# Minibinder mutations against 7-cyano-7-deazaguanine synthase

The target is 7-cyano-7-deazaguanine synthase from Lawsonia intracellularis.

Target sequence: MYHLNQKALLLFSGGQDSGTCLGWALSNFSHIITIGFSYGQRHSVEMQCRTNIRNKISKLSKIWEQRLGEDYIFSLDIFSQLGETAITSELEIVFDKQGLPNTFVPGRNIFFLTIAAAFAWRNSIRHLIIGTCETDFSGYPDCQDNSIKATQLALSLGLGEDITIHTPLMWLTKAQTWELALHLGGSKFVDLIRNETHSCYLNDHTTSHEWGYGCGTCPACKLRKNGWETFLMKKRAN

Starting binder: MTRRFRLTKITKKYLELTGGENAAPPVLNIDEDGNYSVSVFNGKEIVTYPITEEELREDFEIDEPLEDVLEEV

Co-folded model of the target and the binder:
């Protein structure tokens, strides 16, 4: 199944996964619109990374430059009205037993996909792309394949149009996500992902490592580092 | 330096190699010695196999000049 003549809309946060999905999207669709959500994290590291990635990715390929469309940011005040997370307040970021930060909002992806689908519908776009996966920490319930498939069905019925939600990273480890980036755009794209995306839950984008920026100690940094090291070992073996 | 190219002609072999939810275009690699190989993302990992130009043209049904069906990466 082949999408080069179709447009798609990418939920684009500025993290490693969404950055890799941008390359995947530009390789598979004729026009890519990116969206982001602002809900109390305006001027966050991720929001700046979104801008930097978009600017630099267009320089890697003339074809990718031609396919990269507009960027949209939606402001959502509802999360402050729901209360009680560090993402909408000045609370200190802390982690639970599973390594989830208190900025995590259960069910958030379903909410984001609903808004994205409505926007896509109004713009004659029937393909959504989200960088969720089940193989790591981001495999919380709203990232699971069955949740995404149920959301796709509900949105298709509710909008009266067949909506397809693509999850190219669903079954990949972080190491395999680096391998996909290498496949999509070579070492230049891997370098862009390493240097311009953000994973650190503590918002450290100044401490540099071989795998990118981050504190190096939070669960997200550890996962990204371990994936990078595994990727390097596999690349050398091949 | 190895040069890498996305295959852009969609044929039966292309679809066999790239089927599934997380498909990505196959990549032709041409090394410094002129040796060809094809890399595919099989949904979990990149798998690379050697190929000759004659095999590439036969398998991917390429009758036109290669530059017309390749996109440098």
């Amino acid at each position: 199944m082949y999408h080069l003549n179709q447009k798609a809309l990418l939920l684009f946060s500025g993290g490693q996964d969404s950055g890799t999905c941008l390359g995947w999207a530009l390789s598979n669709f004729s026009h890519i619109i990116t969206i982001g959500f602002s809900y109390g994290q305006r001027h966050s590291v991720e929001m700046q990374c979104r801008t930097n990635i978009r600017n630099k990715i267009s320089k890697l390929s003339k074809i990718w430059e031609q396919r990269l469309g507009e960027d949209y940011i939606f402001s959502l005040d509802i999360f402050s009205q729901l209360g009680e997370t560090a993402i909408t307040s000045e609370l200190e970021i802390v982690f639970d037993k599973q390594g989830l930060p208190n900025t995590f909002v259960p069910g958030r992806n379903i909410f984001f996909l609903t808004i994205a689908a409505a926007f896509a519908w109004r713009n004659s776009i029937r393909h959504l792309i989200i960088g969720t996966c089940e193989t790591d920490f981001s495999g919380y319930p709203d990232c699971q394949d069955n949740s995404i498939k149920a959301t796709q069905l509900a949105l298709s019925l509710g909008l009266g149009e067949d909506i397809t939600i693509h999850t190219p990273l669903m079954w990949l480890t972080k190491a395999q996500t680096w391998e996909l980036a290498l496949h999509l755009g070579g070492s230049k794209f891997v370098d862009l992902i390493r240097n311009e995306t953000h994973s650190c839950y503590l918002n450290d984008h100044t401490t540099s490592h071989e795998w990118g920026y981050g504190c190096g100690t939070c669960p997200a940094c550890k996962l990204r580092k371990n994936g990078w090291e595994t990727f390097l070992m596999k690349k050398r073996a091949n | 330096m190895t040069r890498r190219f996305r295959l852009t002609k969609i044929t039966k072999k292309y679809l066999e190699l790239t089927g599934g939810e997380n498909a990505a275009p196959p990549v032709l690699n041409i090394d410094e010695d002129g040796n060809y190989s094809v890399s595919v993302f099989n949904g979990k990992e990149i798998v690379t196999y050697p190929i000759t130009e004659e095999e590439l043209r036969e398998d991917f049904e390429i009758d036109e000049p290669l530059e017309d069906v390749l996109e440098e990466v």

Every structure and effect described here is a model's prediction, plausible but not verified by measurement.

## The strands and their adjoining loops

The first variant combines p.Ile10Val and p.Glu45His. Binder Ile10 packs against target Tyr2 and Leu4, while Glu45 forms a salt bridge with target Lys234. Carrying both, the binder is predicted to attach far less firmly, so the starting design stays the reference. No reliable pose emerges, and the two effects cannot be separated.

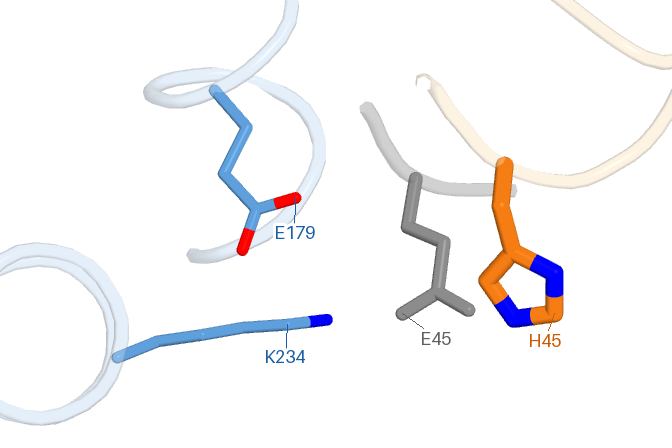
The p.Glu45His variant laid onto the earlier pose near target Glu179 and Lys234, with the old side chain gray, the new one orange and target residues blue. Dashes in these pictures mark polar contacts in a single prediction; a bond that most other predictions lack is treated as absent in the text.

Next come p.Leu7Ile and p.Val40Ile, both in strands. Leu7 has no steady contact, and Val40 grazes target His183. The result is a tighter predicted binder and becomes the reference. Neither isoleucine adds a contact, but binder Asn22 gains hydrogen bonds to target Trp24 and Thr167, and the Glu45 salt bridge disappears. The benefit may be indirect, since β-branched residues suit strands.

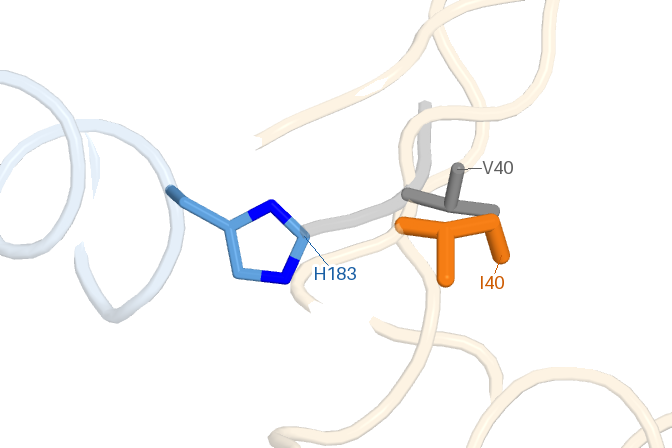
p.Val40Ile beside target His183.

The p.Thr8Ala, p.Ile46Thr variant changes a loop residue that brushes target Ile63 and a strand residue that packs on target Glu179 and His183. It is the weaker binder in the model and is dropped. The pose shifts, Ala8 skims target Met1 and Leu4, and Thr46 hydrogen-bonds to Glu179. That bond may be poor compensation for nonpolar packing against His183.

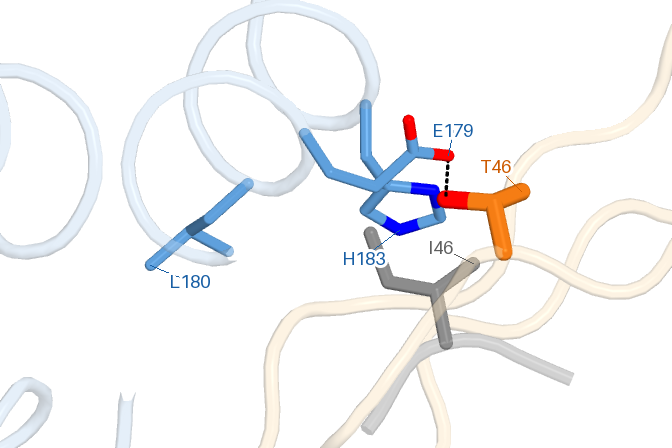
p.Ile46Thr with target Glu179, Leu180 and His183.

Now take p.Lys44Leu with p.Glu71Gln. Lys44 rests on target Trp171, while Glu71 hydrogen-bonds to target Ser61 and packs on Ile63. Following these mutations, the target is expected to be bound far worse than by the reference. Each removes a charge, but without a trustworthy pose the cause stays open.

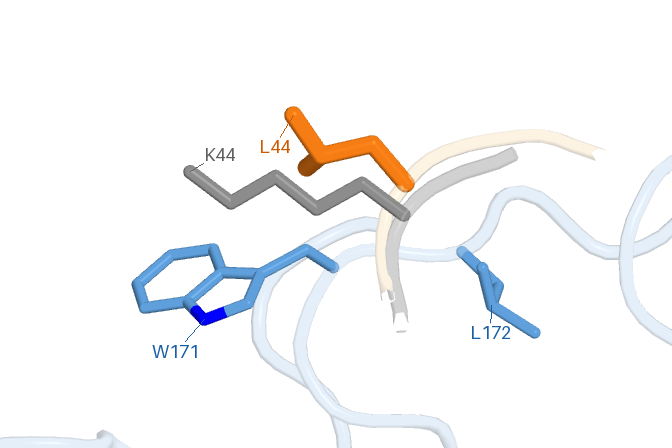
p.Lys44Leu near target Trp171 and Leu172.

The next variant carries p.Phe5Tyr, p.Ile10Val and p.Thr11Ser. Of these strand residues, only Ile10 has a steady contact, with target Leu4. With all three in place, the binder outperforms the reference in the prediction and replaces it. Val10 packs on target Met1 and Tyr2, Tyr5 and Ser11 stay clear, and binder Arg4 gains a hydrogen bond to the target's His183 backbone. No single mutation can take the credit, but valine's success here casts suspicion on p.Glu45His in the first variant.

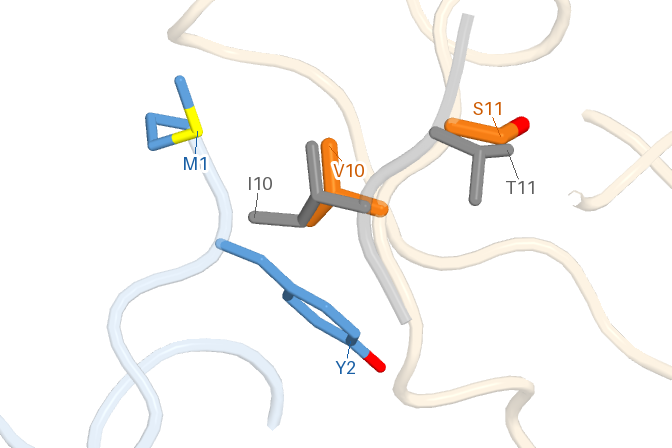
p.Ile10Val and p.Thr11Ser near target Met1 and Tyr2, with the old binder laid onto the new pose.

## Around target Trp24, Ser27 and His183

Consider p.Arg6Lys, p.Asn22Phe and p.Pro25Ala. Arg6 packs on target Ser27 and Trp64 and hydrogen-bonds to the Leu184 backbone. Asn22 touches target Pro168 and bonds through its backbone to Trp24. Pro25 lies against target Tyr2, Ser27 and Asn28, with a backbone bond to His183. In this binder, the mutations sharply reduce predicted binding and are discarded. Lys6 and Ala25 keep their hydrogen bonds but lose their packing, while Phe22 keeps only Pro168. The thinner contact around Ser27 and Trp64 probably contributes.

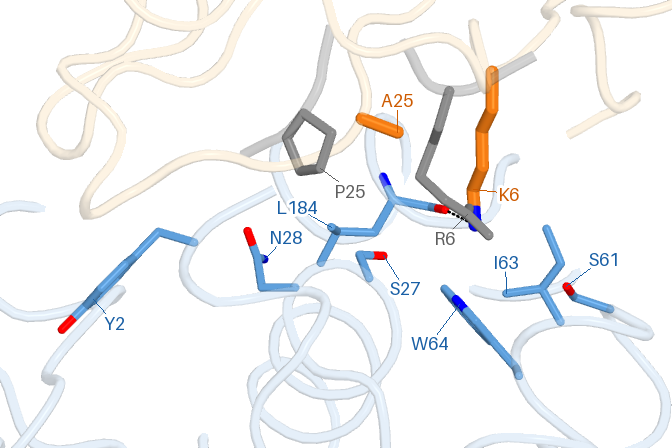
p.Arg6Lys and p.Pro25Ala among target Tyr2, Ser27, Asn28, Trp64 and Leu184.

Three side chains grow in p.Thr8Leu, p.Ala23Met and p.Ser39Tyr. Thr8 packs on target Leu4, Ala23 grazes target Trp24 and Asn28, and Ser39 grazes target His183. Carrying these, the binder is expected to attach much less firmly, and the reference stands. Leu8 adds target Met1, the other two remain marginal, and binder Asn22 loses target Pro168. These small changes do not explain so large a drop.

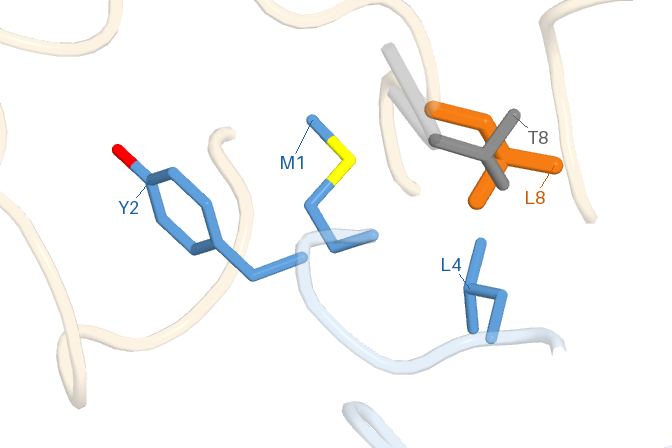
p.Thr8Leu with target Met1, Tyr2 and Leu4.

Next are p.Gly43Trp, p.Lys44Thr and p.Ile46Ser. Gly43 lightly touches target Leu172 and Gln176, the Lys44 backbone bonds to target Lys234, and Ile46 packs on target Leu182 and His183. This is a far looser predicted binder and is set aside. It has no dependable pose. Tryptophan may strain a loop that relies on glycine's flexibility, and serine offers little nonpolar surface.

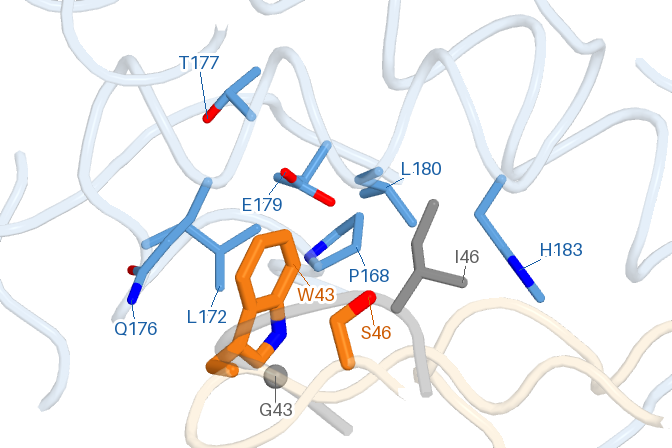
p.Gly43Trp and p.Ile46Ser laid onto the earlier pose, near target Leu172, Gln176, Glu179 and His183.

The p.Ile7Tyr, p.Ala23Arg, p.Ile46Val variant also starts from the reference. There, Ile7 makes a backbone bond to target Tyr2, Ala23 skims target Trp24 and Asn28, and Ile46 meets target Leu182 and His183. The variant is computed to be much the weaker binder and is not kept. Tyr7 loses its contact, Arg23 makes a backbone bond to Trp24 as binder Asn22 loses one, and Val46 packs on target Glu179 and His183. Since valine still packs, the other mutations may matter more.

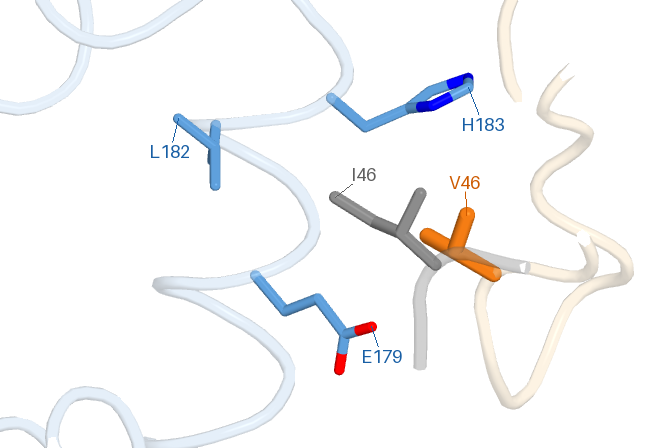
p.Ile46Val with target Glu179, Leu182 and His183.

Then come p.Thr8Ile, p.Ser39Asp and p.Phe41Leu. Thr8 contacts target Leu4, Ser39 brushes target His183, and Phe41 spreads across target Leu172, Glu179, Leu180 and His183. Following these mutations, the target is predicted to be bound far worse, so none is retained. Ile8 and Asp39 make only glancing contact, and Leu41 just reaches Leu180 and His183. Leucine probably cannot cover this largely hydrophobic patch as a flat aromatic ring does.

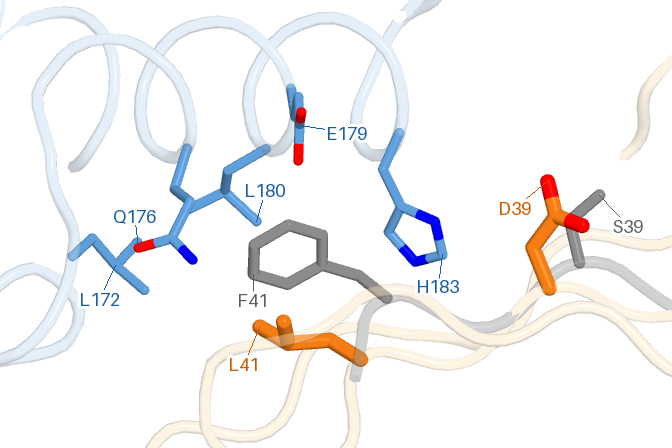
p.Phe41Leu and p.Ser39Asp with target Leu172, Glu179, Leu180 and His183.

Another variant joins p.Asn22Tyr, p.Lys44Ser and p.Glu71Asp. Asn22 contacts target Trp24 and Pro168, the Lys44 backbone bonds to target Lys234, and Glu71 packs on target Ile63 and pairs with Arg67. With these in place, the binder badly underperforms the reference in the model and is dropped. Tyr22 packs on target His166, Thr167 and Pro168, Ser44 makes only passing contact, and Asp71 keeps Ile63 but not the salt bridge. Like phenylalanine, tyrosine at 22 loses the Trp24 bond, suggesting that aromatic bulk displaces this loop.

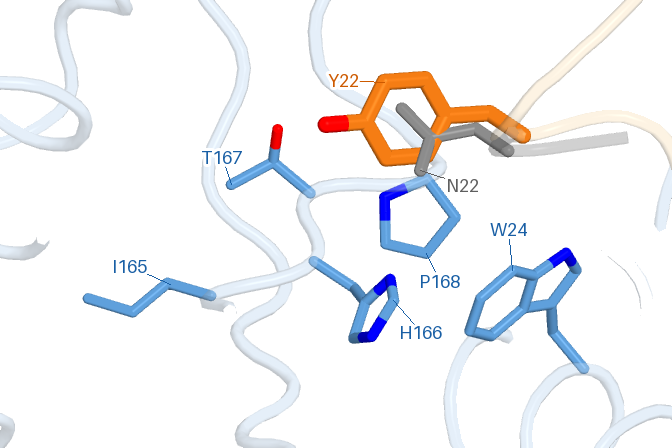
p.Asn22Tyr with target Trp24, His166, Thr167 and Pro168.

## Around target Tyr2, Ile63 and the His183 helix

In the p.Arg4His, p.Thr8Met variant, the outgoing Arg4 bonds to the target's His183 backbone and Thr8 packs on target Leu4. The pair reduces predicted binding, leaving the reference unchanged. Met8 moves to target Ile63, and His4 has no steady contact, perhaps because it lacks arginine's reach.

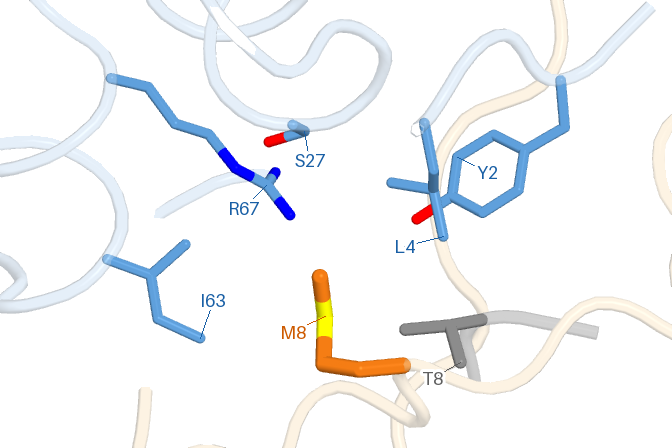
p.Thr8Met near target Tyr2, Leu4 and Ile63.

Next, p.Phe41Arg, p.Gly43Pro and p.Ile46Thr alter one hairpin. Phe41 covers the target's Leu172 and Leu180 patch, Gly43 grazes target Leu172 and Gln176, and Ile46 packs on target Leu182 and His183. Carrying these, the binder is predicted to attach far less firmly and is discarded. The model finds no convincing pose. Plausibly, charged and polar replacements suit this surface poorly, while proline constrains the turn.

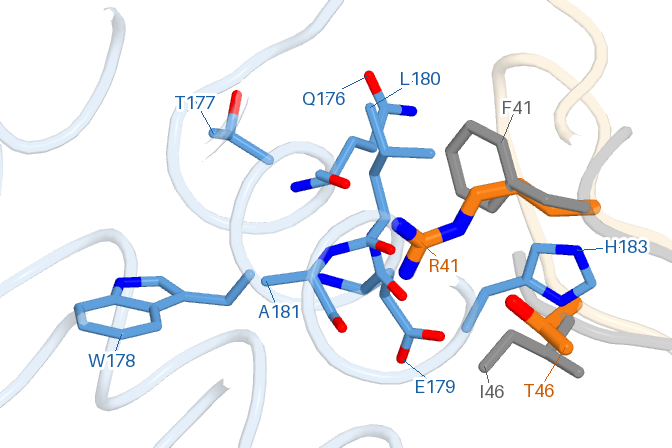
p.Phe41Arg and p.Ile46Thr laid onto the earlier pose, near target Gln176, Glu179, Leu180 and His183.

The following pair is p.Ile7Ser and p.Pro26Ala. Ile7 bonds through its backbone to target Tyr2, and Pro26 brushes target His183. The result is a much looser binder by prediction, and the reference stays. Ser7 loses its contact, while the Ala26 backbone picks up Tyr2. Tyrosine at 7 also loses that bond, so isoleucine may help position the strand, though losing proline's rigidity could matter too.

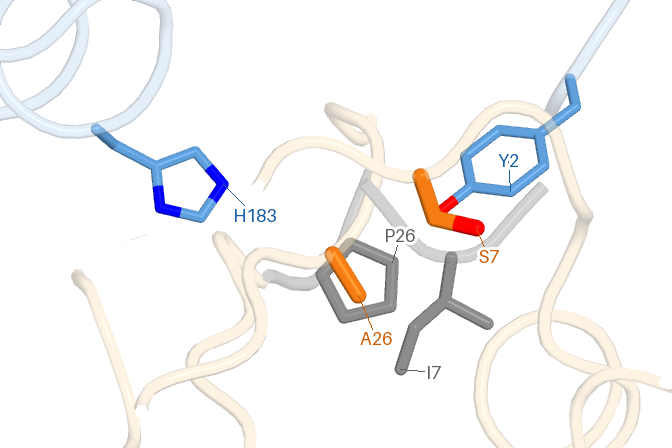
p.Pro26Ala and p.Ile7Ser with target Tyr2 and His183.

The p.Arg3Lys, p.Pro25His, p.Val73Ile variant touches three separate sites. Arg3 has no steady contact, Pro25 packs on target Tyr2, Ser27 and Asn28 and bonds to His183, and Val73 skims target Leu184 and Gly185. It is the stronger predicted binder and becomes the reference. In a shifted pose, His25 keeps the backbone bond to His183, hydrogen-bonds to Ser27 and packs on Leu184. Ile73 packs on Gly185, and Lys3 stays clear. Histidine may suit this spot because it both packs and hydrogen-bonds, which alanine's side chain does not do here, but its effect is not isolated.

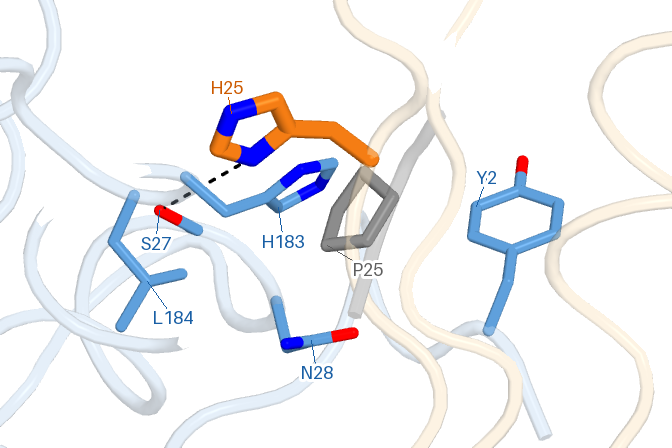
p.Pro25His with target Tyr2, Ser27, Asn28, His183 and Leu184.

Now consider p.Lys44Ala with p.Glu71Asp. Lys44 only grazes target Leu172 and Gln176, whereas Glu71 hydrogen-bonds to target Ser61 and the Lys62 backbone and packs on Ser61 and Ile63. Following these mutations, the target is expected to be bound far worse, so neither is kept. Ala44 remains marginal, and Asp71 retains only Ile63. Aspartate again seems too short to reach polar partners, although every change at 71 comes with one at 44.

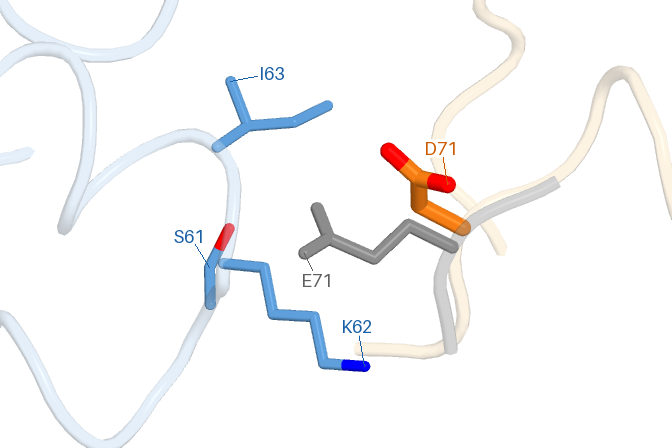
p.Glu71Asp with target Ser61, Lys62 and Ile63.

## The whole interface

The best design carries p.Arg3Lys, p.Phe5Tyr, p.Leu7Ile, p.Ile10Val, p.Thr11Ser, p.Pro25His, p.Val40Ile and p.Val73Ile. It has a confidently modelled interface and is predicted to bind far better than the start.

Final binder: MTKRYRITKVSKKYLELTGGENAAHPVLNIDEDGNYSVSIFNGKEIVTYPITEEELREDFEIDEPLEDVLEEI

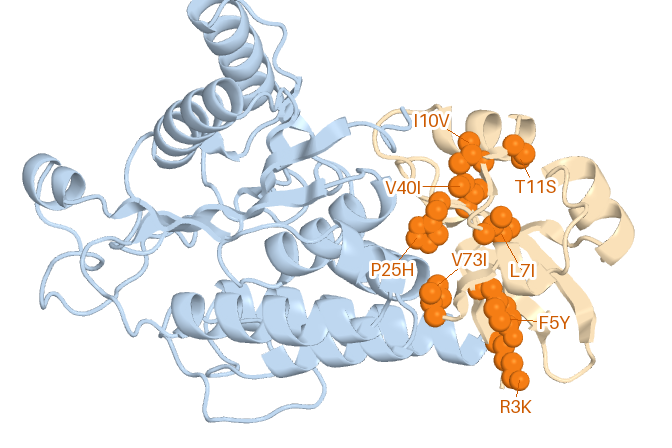
The final complex, with the target pale blue, the binder pale orange and side chains that differ from the start as orange spheres.

The predictions favor nonpolar cover for the target's His183 helix: an aromatic binder Phe41 over Leu172 and Leu180, with Val27 and Ile46 against His183. Nearby, they favor a side chain at 25 that both packs on target Leu184 and hydrogen-bonds to Ser27, as histidine does. Binder Asn22 and Ala23 keep their loop bonded to target Trp24, Asn28 and Thr167.

Long side chains are favored at the edges, with binder Arg4 on target Leu182, Arg6 on Trp64 and Leu184, and Glu71 reaching Ser61 to Ile63. Aliphatic binder Val10 and Leu15 meet target Tyr2, and Ile73 meets Gly185.

The predictions discourage smaller or polar residues at binder positions 41 and 46, bulk at 22 and 23, shortening at 4 and 71, and replacing Ile7, Thr8, Gly43 or Lys44. These mutations all come in combinations, so each position's preference remains an inference.